# Reading a minibinder interface on a Pontibacter DUF2019 domain, mutation by mutation

An exposed tryptophan is the feature to look at first on this target. It sits on a helix beside an isoleucine and a histidine, and more aromatic residues lie close by, so a binder has a broad greasy surface to cover with polar groups scattered around it. The target is a DUF2019 domain-containing protein from unclassified Pontibacter, and the binder is a 73-residue minibinder. The structures were modelled, and the direction in which each change moved binding was also predicted by computer; no measurement has confirmed either.

Target sequence: MEKDLIEEYKSLAATCARTDYSDKASVKNHNKAVGRMSKIVEKIATGQTPEKTAQFIDLLNIPEHKTSLWAAIHILEKLSVNKENEQKALSVINLAAQGDSADALGYQYWLKNWKQNQK

Starting binder sequence: QEVIKIIPLPKTEEELGKMSKEEQRKVLEQAIKDNGLLPENYYIIIQDKGDEIELYIANKYLGSILKLVPEKQ

Predicted starting complex, target first:
């Protein structure tokens, strides 16, 4: 409960990176991890102090387990941040969208939808 | 991230090609459920390349991307 939400978020990103899609227990843990990560961001968004929000934004510097990419999307979709941090989150995603890998394709898709929804 | 997890579909490429985009999406939604995943967590990506259809599901936060492969005919 008073456990560090930022450390928990990082641990959950690692859980998602380890998912064995042929193992039912692993898939159940994956589902729980995805839901809990979203809940953590909602808690930060609704009860945030400037310090906790800054700690979450620092996750943009952590490439392990796609943590920076998880955080970038959560920042853009669920948090209110200044323009500098918005651009930092976008740059993380733009970098991952380069190339022709399946991962890059996914981020290109996300960026296309993001741009179309900007008003 | 060298290997994308491949999930086989119970439909051939020919069968999928006869379906509308809406019907194809429902097939992929069912495959998500059949694999224990929660449909609300995933985007469905269908790329029609003319002679073939590429099918993916992507976690909405893009933490994972899975390729779905039609049955052989």
């Amino acid at each position: 409960m008073e456990k560090d939400l930022i450390e928990e978020y990082k641990s959950l990103a690692a859980t998602c990176a380890r998912t064995d899609y042929s193992d039912k227990a692993s898939v159940k843990n994956h589902n729980k991890a995805v839901g809990r990560m979203s809940k953590i961001v909602e808690k930060i968004a609704t009860g945030q102090t400037p310090e906790k929000t800054a700690q979450f934004i620092d996750l943009l510097n952590i490439p392990e387990h796609k943590t920076s990419l998880w955080a970038a999307i959560h920042i853009l979709e669920k948090l209110s941040v200044n323009k500098e941090n918005e651009q930092k989150a976008l740059s993380v995603i733009n970098l991952a969208a380069q190339g022709d890998s399946a991962d890059a394709l996914g981020y290109q898709y996300w960026l296309k939808n993001w741009k179309q929804n900007q008003k | 991230q060298e290997v994308i997890k491949i999930i086989p579909l119970p439909k051939t490429e020919e069968e999928l090609g006869k379906m509308s985009k809406e019907e194809q999406r429902k097939v992929l939604e069912q495959a998500i459920k059949d694999n224990g995943l929660l449909p609300e967590n995933y985007y469905i990506i269908i790329q029609d390349k003319g002679d073939e259809i590429e099918l993916y599901i992507a976690n909405k936060y893009l933490g994972s991307i899975l390729k779905l492969v039609p049955e052989k005919q």

The tryptophan is target Trp70, with Ile73 and His74 next to it. In the starting model, binder Tyr61 covered all three. Binder Leu62 packed on target Ile73, Gly106, Tyr107 and Trp110, while binder Tyr43 and Ile45 lay on target Tyr109. At another edge, binder Lys5, Leu37 and Leu66 met target Tyr21, and binder Leu38 sat on target Asn31.

Each mutant below was compared with the current lead, meaning the best predicted design up to that point. The starting design was the first lead.

## 1. L62Q

This mutant carried L62Q, in a binder loop. It is expected to be a stronger binder than the starting design, so it became the current lead. Leu62 had packed on target Ile73, Gly106, Tyr107 and Trp110, and its backbone hydrogen-bonded to Tyr107. Gln62 kept that bond, added a backbone bond to Lys66 and packed on Trp70 instead. A polar side chain probably suits this spot, close to a lysine, better than a greasy one.

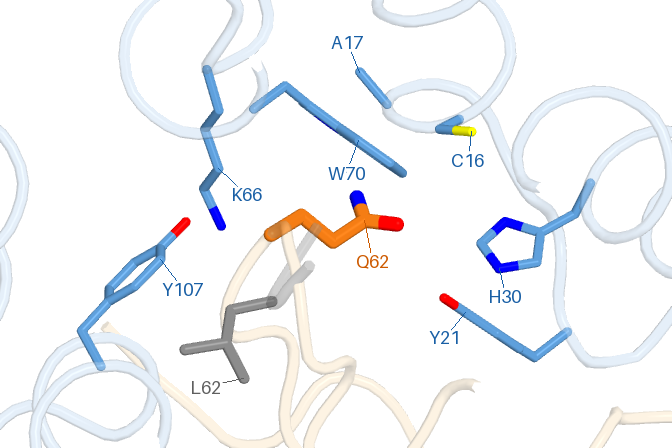
L62Q, with the old side chain in gray, the new one in orange and target residues, including Lys66, Trp70 and Tyr107, in blue. Throughout, dashed lines are the polar contacts of just the one model drawn; the discussion ignores those that don't recur across predictions.

## 2. N35S + I45D

Two mutations came together here: N35S in the second helix and I45D in strand 2. The pair is computed to be unfavorable, and the current lead stayed as it was. Residue 35 only grazed the target before and after. Ile45 had packed on target Leu105 and Tyr109; Asp45 kept Tyr109, with a new hydrogen bond, but lost Leu105. Hydrogen bonds from binder Tyr42 and Asn59 to target His30 also disappeared. A charged side chain is likely a poor match for Leu105, though the pair was not separated.

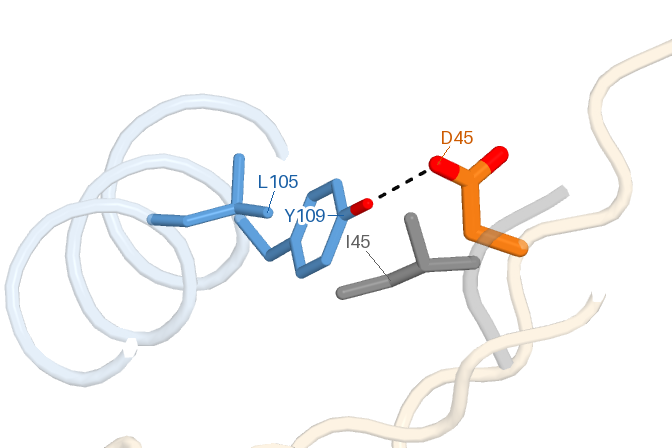
I45D, with target Leu105 and Tyr109.

## 3. L38D

The next mutant placed an aspartate at loop position 38. L38D is a poorer predicted binder than the current lead, which was kept. Leu38 had packed on target Asn31, whereas Asp38 hardly met it. Binder Lys5 gained a hydrogen bond to the backbone of target Tyr21, but that evidently did not compensate. The likely cost was the loss of a large nonpolar side chain.

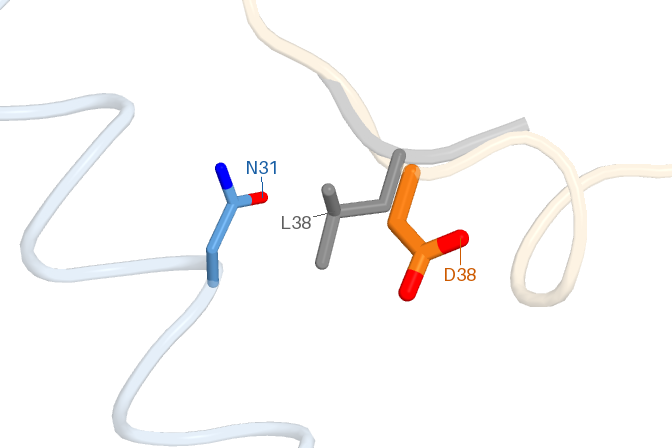
L38D, with target Asn31.

## 4. Y43F + Q62P

This mutant joined Y43F, in strand 2, to Q62P, in the loop changed earlier. Its predicted affinity is much lower, and the lead did not change. Phe43 held the same target neighbors as Tyr43 had: Tyr109, Trp110 and Asn113. Pro62 packed on target Lys66, Leu69 and Trp70, but both backbone hydrogen bonds from position 62, to Lys66 and Tyr107, were gone. So were the bonds from binder Tyr42 and Asn59 to target His30. Proline lacks the backbone N–H that other residues have, which may explain part of the loss, but this mutant alone cannot divide the blame.

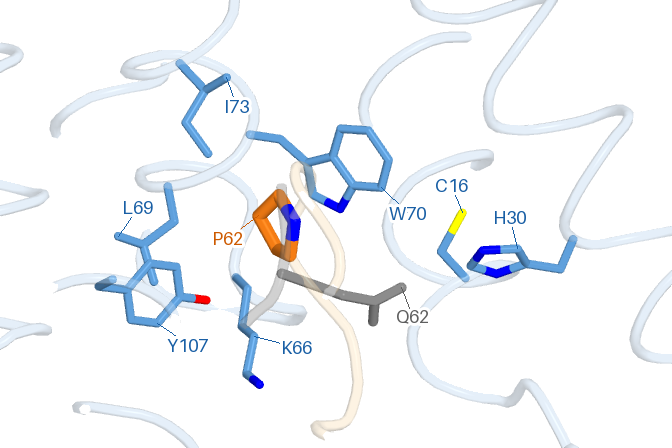
Q62P, with target residues including Lys66, Leu69, Trp70 and Tyr107.

## 5. Y61R

Here the loop tyrosine over the target's tryptophan became arginine. Y61R is expected to be a weaker binder, so the current lead remained. Tyr61 had packed on target Val34, Trp70, Ile73 and His74, with a backbone hydrogen bond to Tyr107. Arg61 kept only Trp70 and His74 from that set. It formed a salt bridge with target Glu77 but also came close to Lys78, which carries the same charge. One salt bridge probably did not repay the lost aromatic packing.

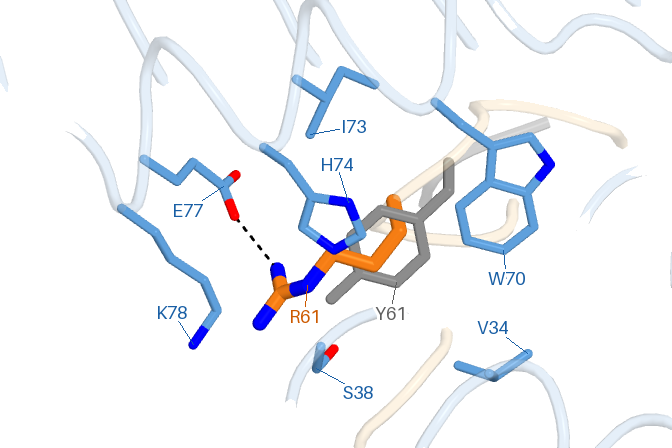
Y61R, with target residues including Val34, Trp70, Ile73, His74, Glu77 and Lys78.

## 6. L38A

Position 38 was tried again, this time with alanine. L38A is computed to be strongly unfavorable, and the lead was retained. Leu38's packing on target Asn31 shrank to a glancing contact, and the hydrogen bond from binder Tyr42 to target His30 was lost. Alanine is nonpolar like leucine but much smaller, so size appears to matter here.

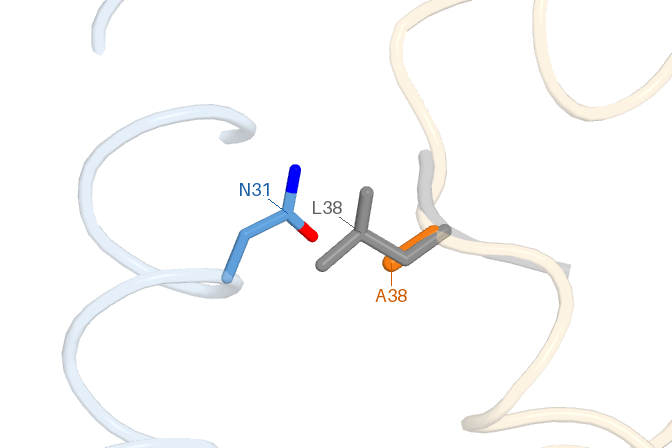
L38A, with target Asn31.

## 7. L38H + S64N

This mutant combined L38H in the loop with S64N in strand 4. It is a far poorer predicted binder than the current lead, which stood. His38 still packed on target Asn31, and Asn64 gained a hydrogen bond to target Lys66, where Ser64 had made only light contact. Binder Lys5 also bonded to the backbone of target Tyr21. On paper those contacts look no worse, so they do not explain the result, and the two mutations cannot be told apart.

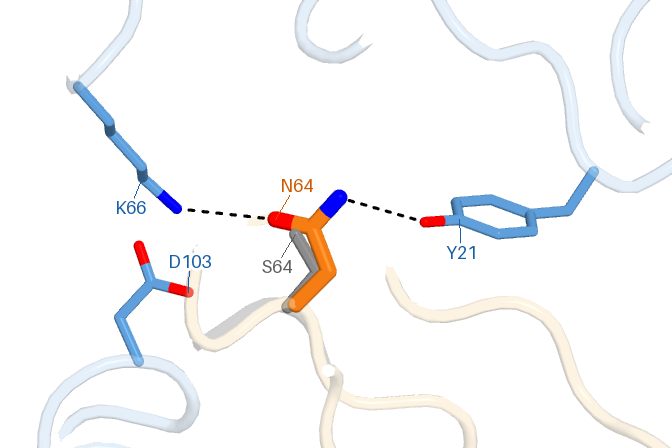
S64N, with target Tyr21, Lys66 and Asp103.

## 8. G63L

The next mutation, G63L, put a bulky side chain at the start of strand 4. Predicted affinity is much lower, and the lead was unchanged. Gly63 had only skimmed target Ala102, Asp103, Gly106 and Tyr107. Leu63 packed on Ile73, Gly106, Tyr107 and Trp110, yet binder Ile45 lost target Leu105 and the backbone of Gln62 lost its bond to Lys66. The added bulk may have disturbed neighbors that already fitted well.

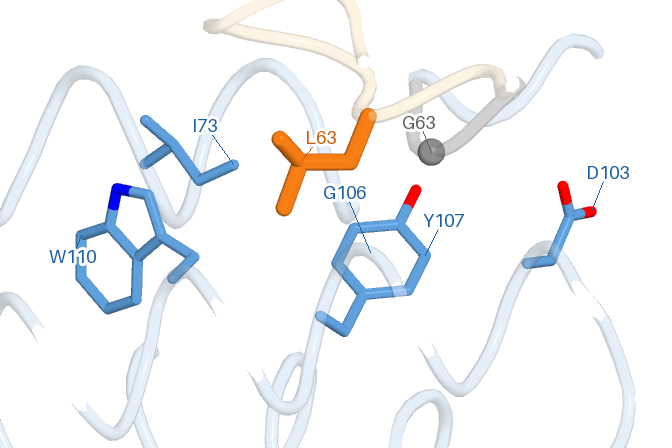
G63L, with target residues including Ile73, Gly106, Tyr107 and Trp110.

## 9. Y43F

Y43F now appeared on its own. It is computed to be favorable, and this mutant became the current lead. Phe43 packed on the same target residues as Tyr43, namely Tyr109, Trp110 and Asn113, while the bond from binder Tyr42 to target His30 was lost. Tyr43's hydroxyl had no recorded hydrogen bond to the target, so removing it may have spared the cost of burying a polar group. This result also points to Q62P as the source of the trouble in the earlier pair.

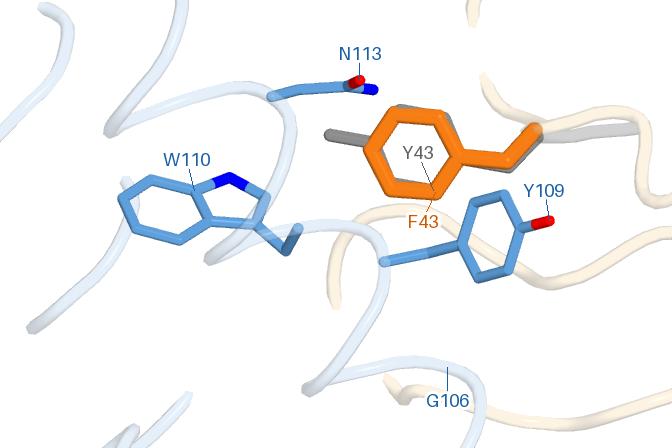
Y43F, with target Gly106, Tyr109, Trp110 and Asn113.

## 10. L37P + L66V

Two greasy positions near target Tyr21 changed together: L37P in a loop and L66V in strand 4. The mutant is expected to be a much weaker binder, so the Y43F lead was kept. Leu37 had packed on target Tyr21 and Val27, and Leu66 on Tyr21. The model could not place the mutant reliably on the target, so no new contacts can be read. Nor can the loss be assigned to either mutation.

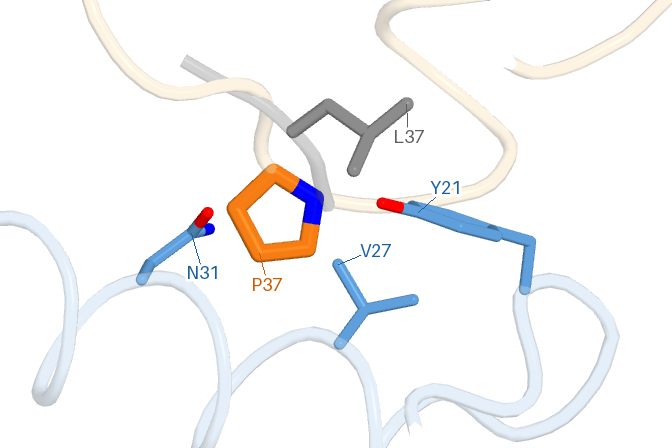
L37P, with target Tyr21, Val27 and Asn31.

## 11. Q62G

This mutant removed the side chain at position 62. Q62G has lower predicted affinity, and the current lead held. In that lead, Gln62's side chain hydrogen-bonded to the backbone of target Cys16 and packed on Cys16 and Trp70, while its own backbone bonded to Lys66 and Tyr107. Gly62 just brushed Trp70, Ile73 and Tyr107. The neighboring Gly63 backbone picked up a bond to Lys66, but binder Tyr61 lost its packing on Ile73 and its backbone bond to Tyr107. Glycine probably leaves too little side chain to hold this edge.

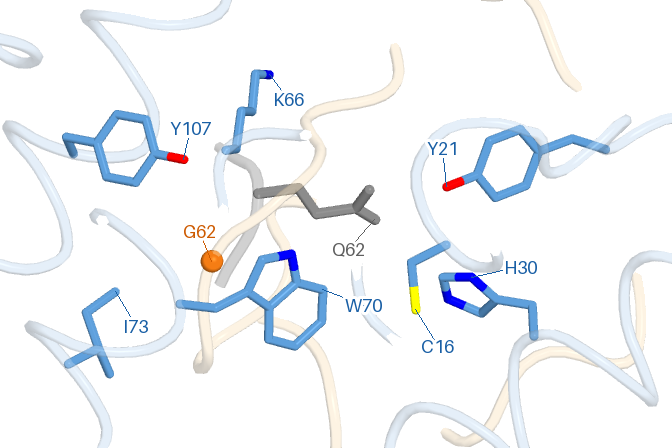
Q62G, with target residues including Cys16, Lys66, Trp70 and Tyr107.

## 12. E2M + Q62R

E2M, near the start of the chain, came with Q62R. The pair is a much poorer predicted binder, leaving the lead in place. Glu2 had packed on target Ser101 and Ala102, with a side-chain hydrogen bond to the backbone of Ala102; Met2 found no lasting contact. Arg62 kept the bonds to the Cys16 backbone and Tyr107 but lost the one to Lys66, whose positive charge now faced another. That repulsion is a plausible part of the problem, though losing Glu2's contacts could be as important.

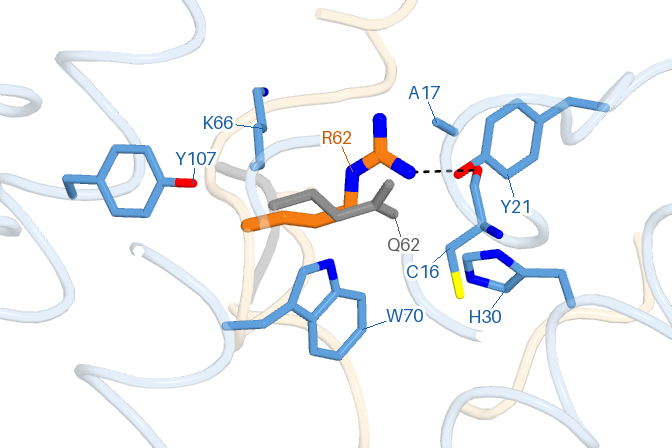
Q62R, with target residues including Cys16, Lys66, Trp70 and Tyr107.

## 13. L38N

Asparagine was the next side chain tried at position 38. L38N is computed to be unfavorable, and the lead did not move. Asn38 barely reached target Asn31, where Leu38 had packed. Binder Gln1 gained target Ser101, and Ile4 and Lys5 gained contacts with Tyr21, but Asn59 lost its bond to His30 and Ile65 lost Leu105. A smaller, polar side chain again seems a poor replacement for leucine.

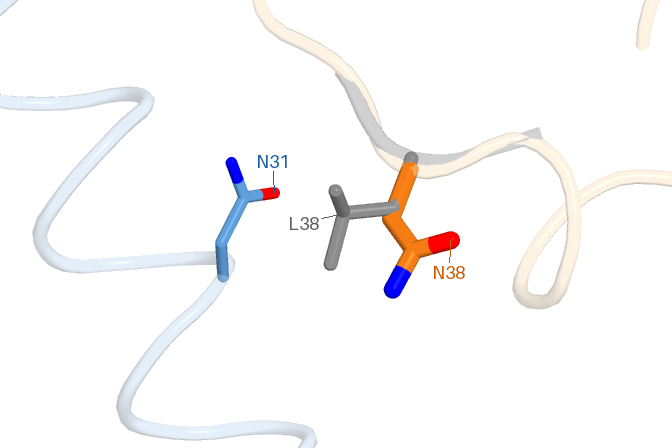
L38N, with target Asn31.

## 14. N59Y

In strand 3, N59Y swapped a small polar residue for a large aromatic one. It is expected to be a much weaker binder, so the lead survived. Tyr59 kept Asn59's hydrogen bond to target His30 and added packing on His30 and Trp70. Meanwhile, binder Leu37 lost Val27, and Tyr61 lost both His74 and its backbone bond to Tyr107. The extra bulk may have crowded Tyr61, the residue already covering Trp70.

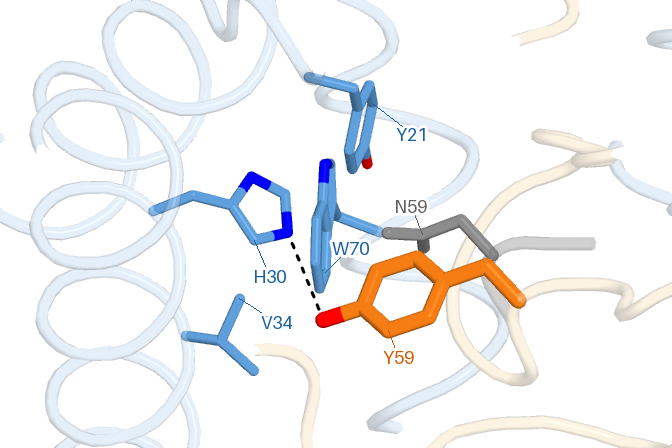
N59Y, with target Tyr21, His30, Val34 and Trp70.

## 15. T12S

T12S changed a loop residue that had no steady contact with the target. Predicted affinity is essentially unchanged, and the current lead was retained. Ser12 had no steady contact either. Both side chains are small and carry a hydroxyl, so a neutral result is unsurprising.

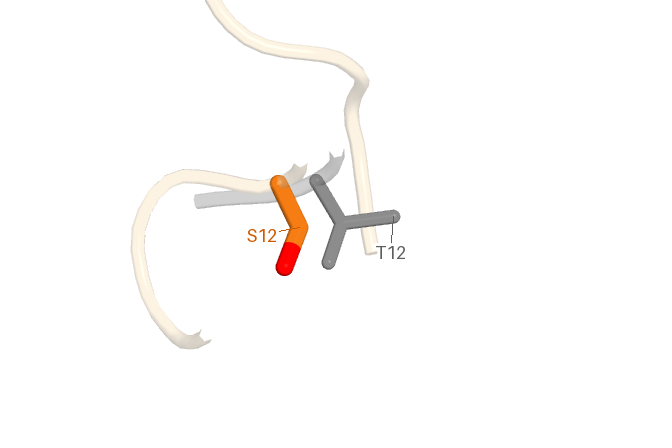
T12S, where no target residue is close enough to be drawn.

## 16. L37E + I65L

This mutant paired L37E, in a loop, with I65L, in strand 4. It is a far poorer predicted binder, and the lead stayed put. Leu37 had packed on target Tyr21 and Val27, and Ile65 on Ala102 and Leu105. As with L37P + L66V, the mutant was not placed reliably, so its contacts are unknown. A charge facing Val27 is a likely liability, but the share due to I65L remains open.

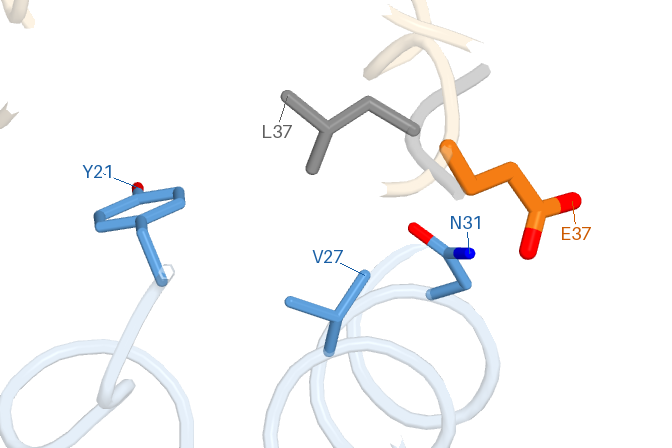
L37E laid onto the earlier design's pose, with target Tyr21, Val27 and Asn31.

## 17. F43E + I65G

Two strand positions changed here, F43E and I65G. Together they are computed to be strongly unfavorable, so the lead was kept. Phe43 had packed on target Tyr109, Trp110 and Asn113; Glu43 kept only Tyr109. Ile65's packing on Ala102 and Leu105 gave way to light contact with Ala102 and Asp103. Binder Tyr61 also lost Ile73 and its backbone bond to Tyr107. Both mutations removed nonpolar surface, a plausible reason for the drop, but their shares cannot be separated.

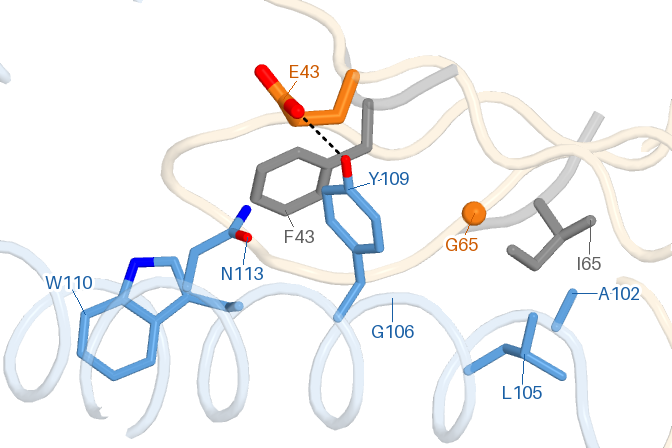
F43E and I65G, with target residues including Ala102, Leu105, Tyr109 and Trp110.

## 18. I4S + K5A

Near the binder's start, I4S in a loop joined K5A in strand 1. The pair is a better predicted binder, and it became the current lead. Ile4 had packed on target Ala102, while Ser4 packed on Tyr21; Ala5 stayed on Tyr21, as Lys5 had. Elsewhere, binder Tyr42 regained its bond to His30 and Tyr56 gained Leu105, though Phe43 lost Asn113. Smaller side chains may simply sit more easily beside Tyr21, but which mutation helped is unknown.

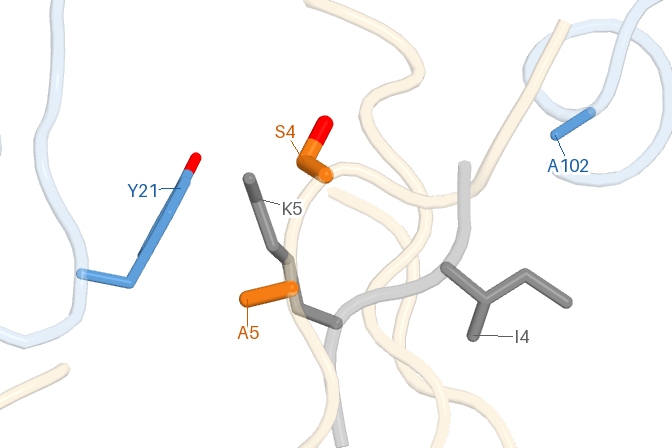
K5A and I4S, with target Tyr21 and Ala102.

## 19. Q62E

Glutamate then replaced glutamine at position 62. Q62E is predicted to bind about as well as the current lead, which was not replaced. Glu62 kept the backbone bonds to Lys66 and Tyr107 and the packing on Trp70, but lost both contacts with Cys16. Binder Gln1 gained Ala102, while Tyr61 lost its backbone bond to Tyr107. A negative charge near Lys66 may have offset those losses.

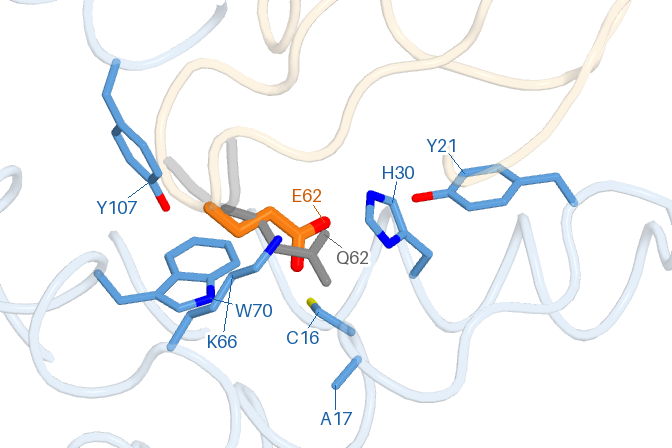
Q62E, with target residues including Cys16, Lys66, Trp70 and Tyr107.

## The best predicted design

The overall best was the I4S + K5A mutant, which also carried L62Q and Y43F. It is expected to be a much stronger binder than the starting design, and its interface was modelled with confidence.

Final binder sequence: QEVSAIIPLPKTEEELGKMSKEEQRKVLEQAIKDNGLLPENYFIIIQDKGDEIELYIANKYQGSILKLVPEKQ

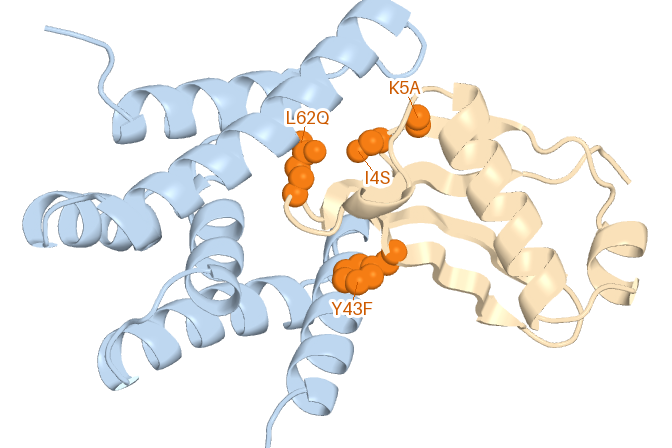
The whole final complex, with the target in pale blue, the binder in pale orange and the side chains that differ from the start as orange spheres.

## What this target wants from a binder

The predictions favor an aromatic residue at binder position 61, lying over target Trp70, Ile73 and His74; arginine there was worse despite its salt bridge. Beside it, position 62 favors a polar side chain that can sit near Lys66 and Trp70. Glutamine outdid leucine, glutamate matched glutamine, and glycine fell short. Proline looks harmful, and arginine is suspect, though it was only tested alongside E2M.

Position 43 favors phenylalanine against Tyr109 and Trp110. Glutamate looks unwise there, although it was tried only with I65G. Position 38 favors leucine: aspartate, asparagine and alanine all did worse alone, and histidine did worse in a pair. Leucine at 37 and isoleucine at 45 and 65 also look worth keeping, with less certainty, because their replacements always came in pairs.

Small residues at positions 4 and 5 suit the ground near Tyr21, at least as a pair. Bulk is best avoided at Gly63 and Asn59, where larger side chains gained packing of their own yet lowered predicted affinity. That may be the most useful lesson here: a new contact is worth having only if the neighbors keep theirs.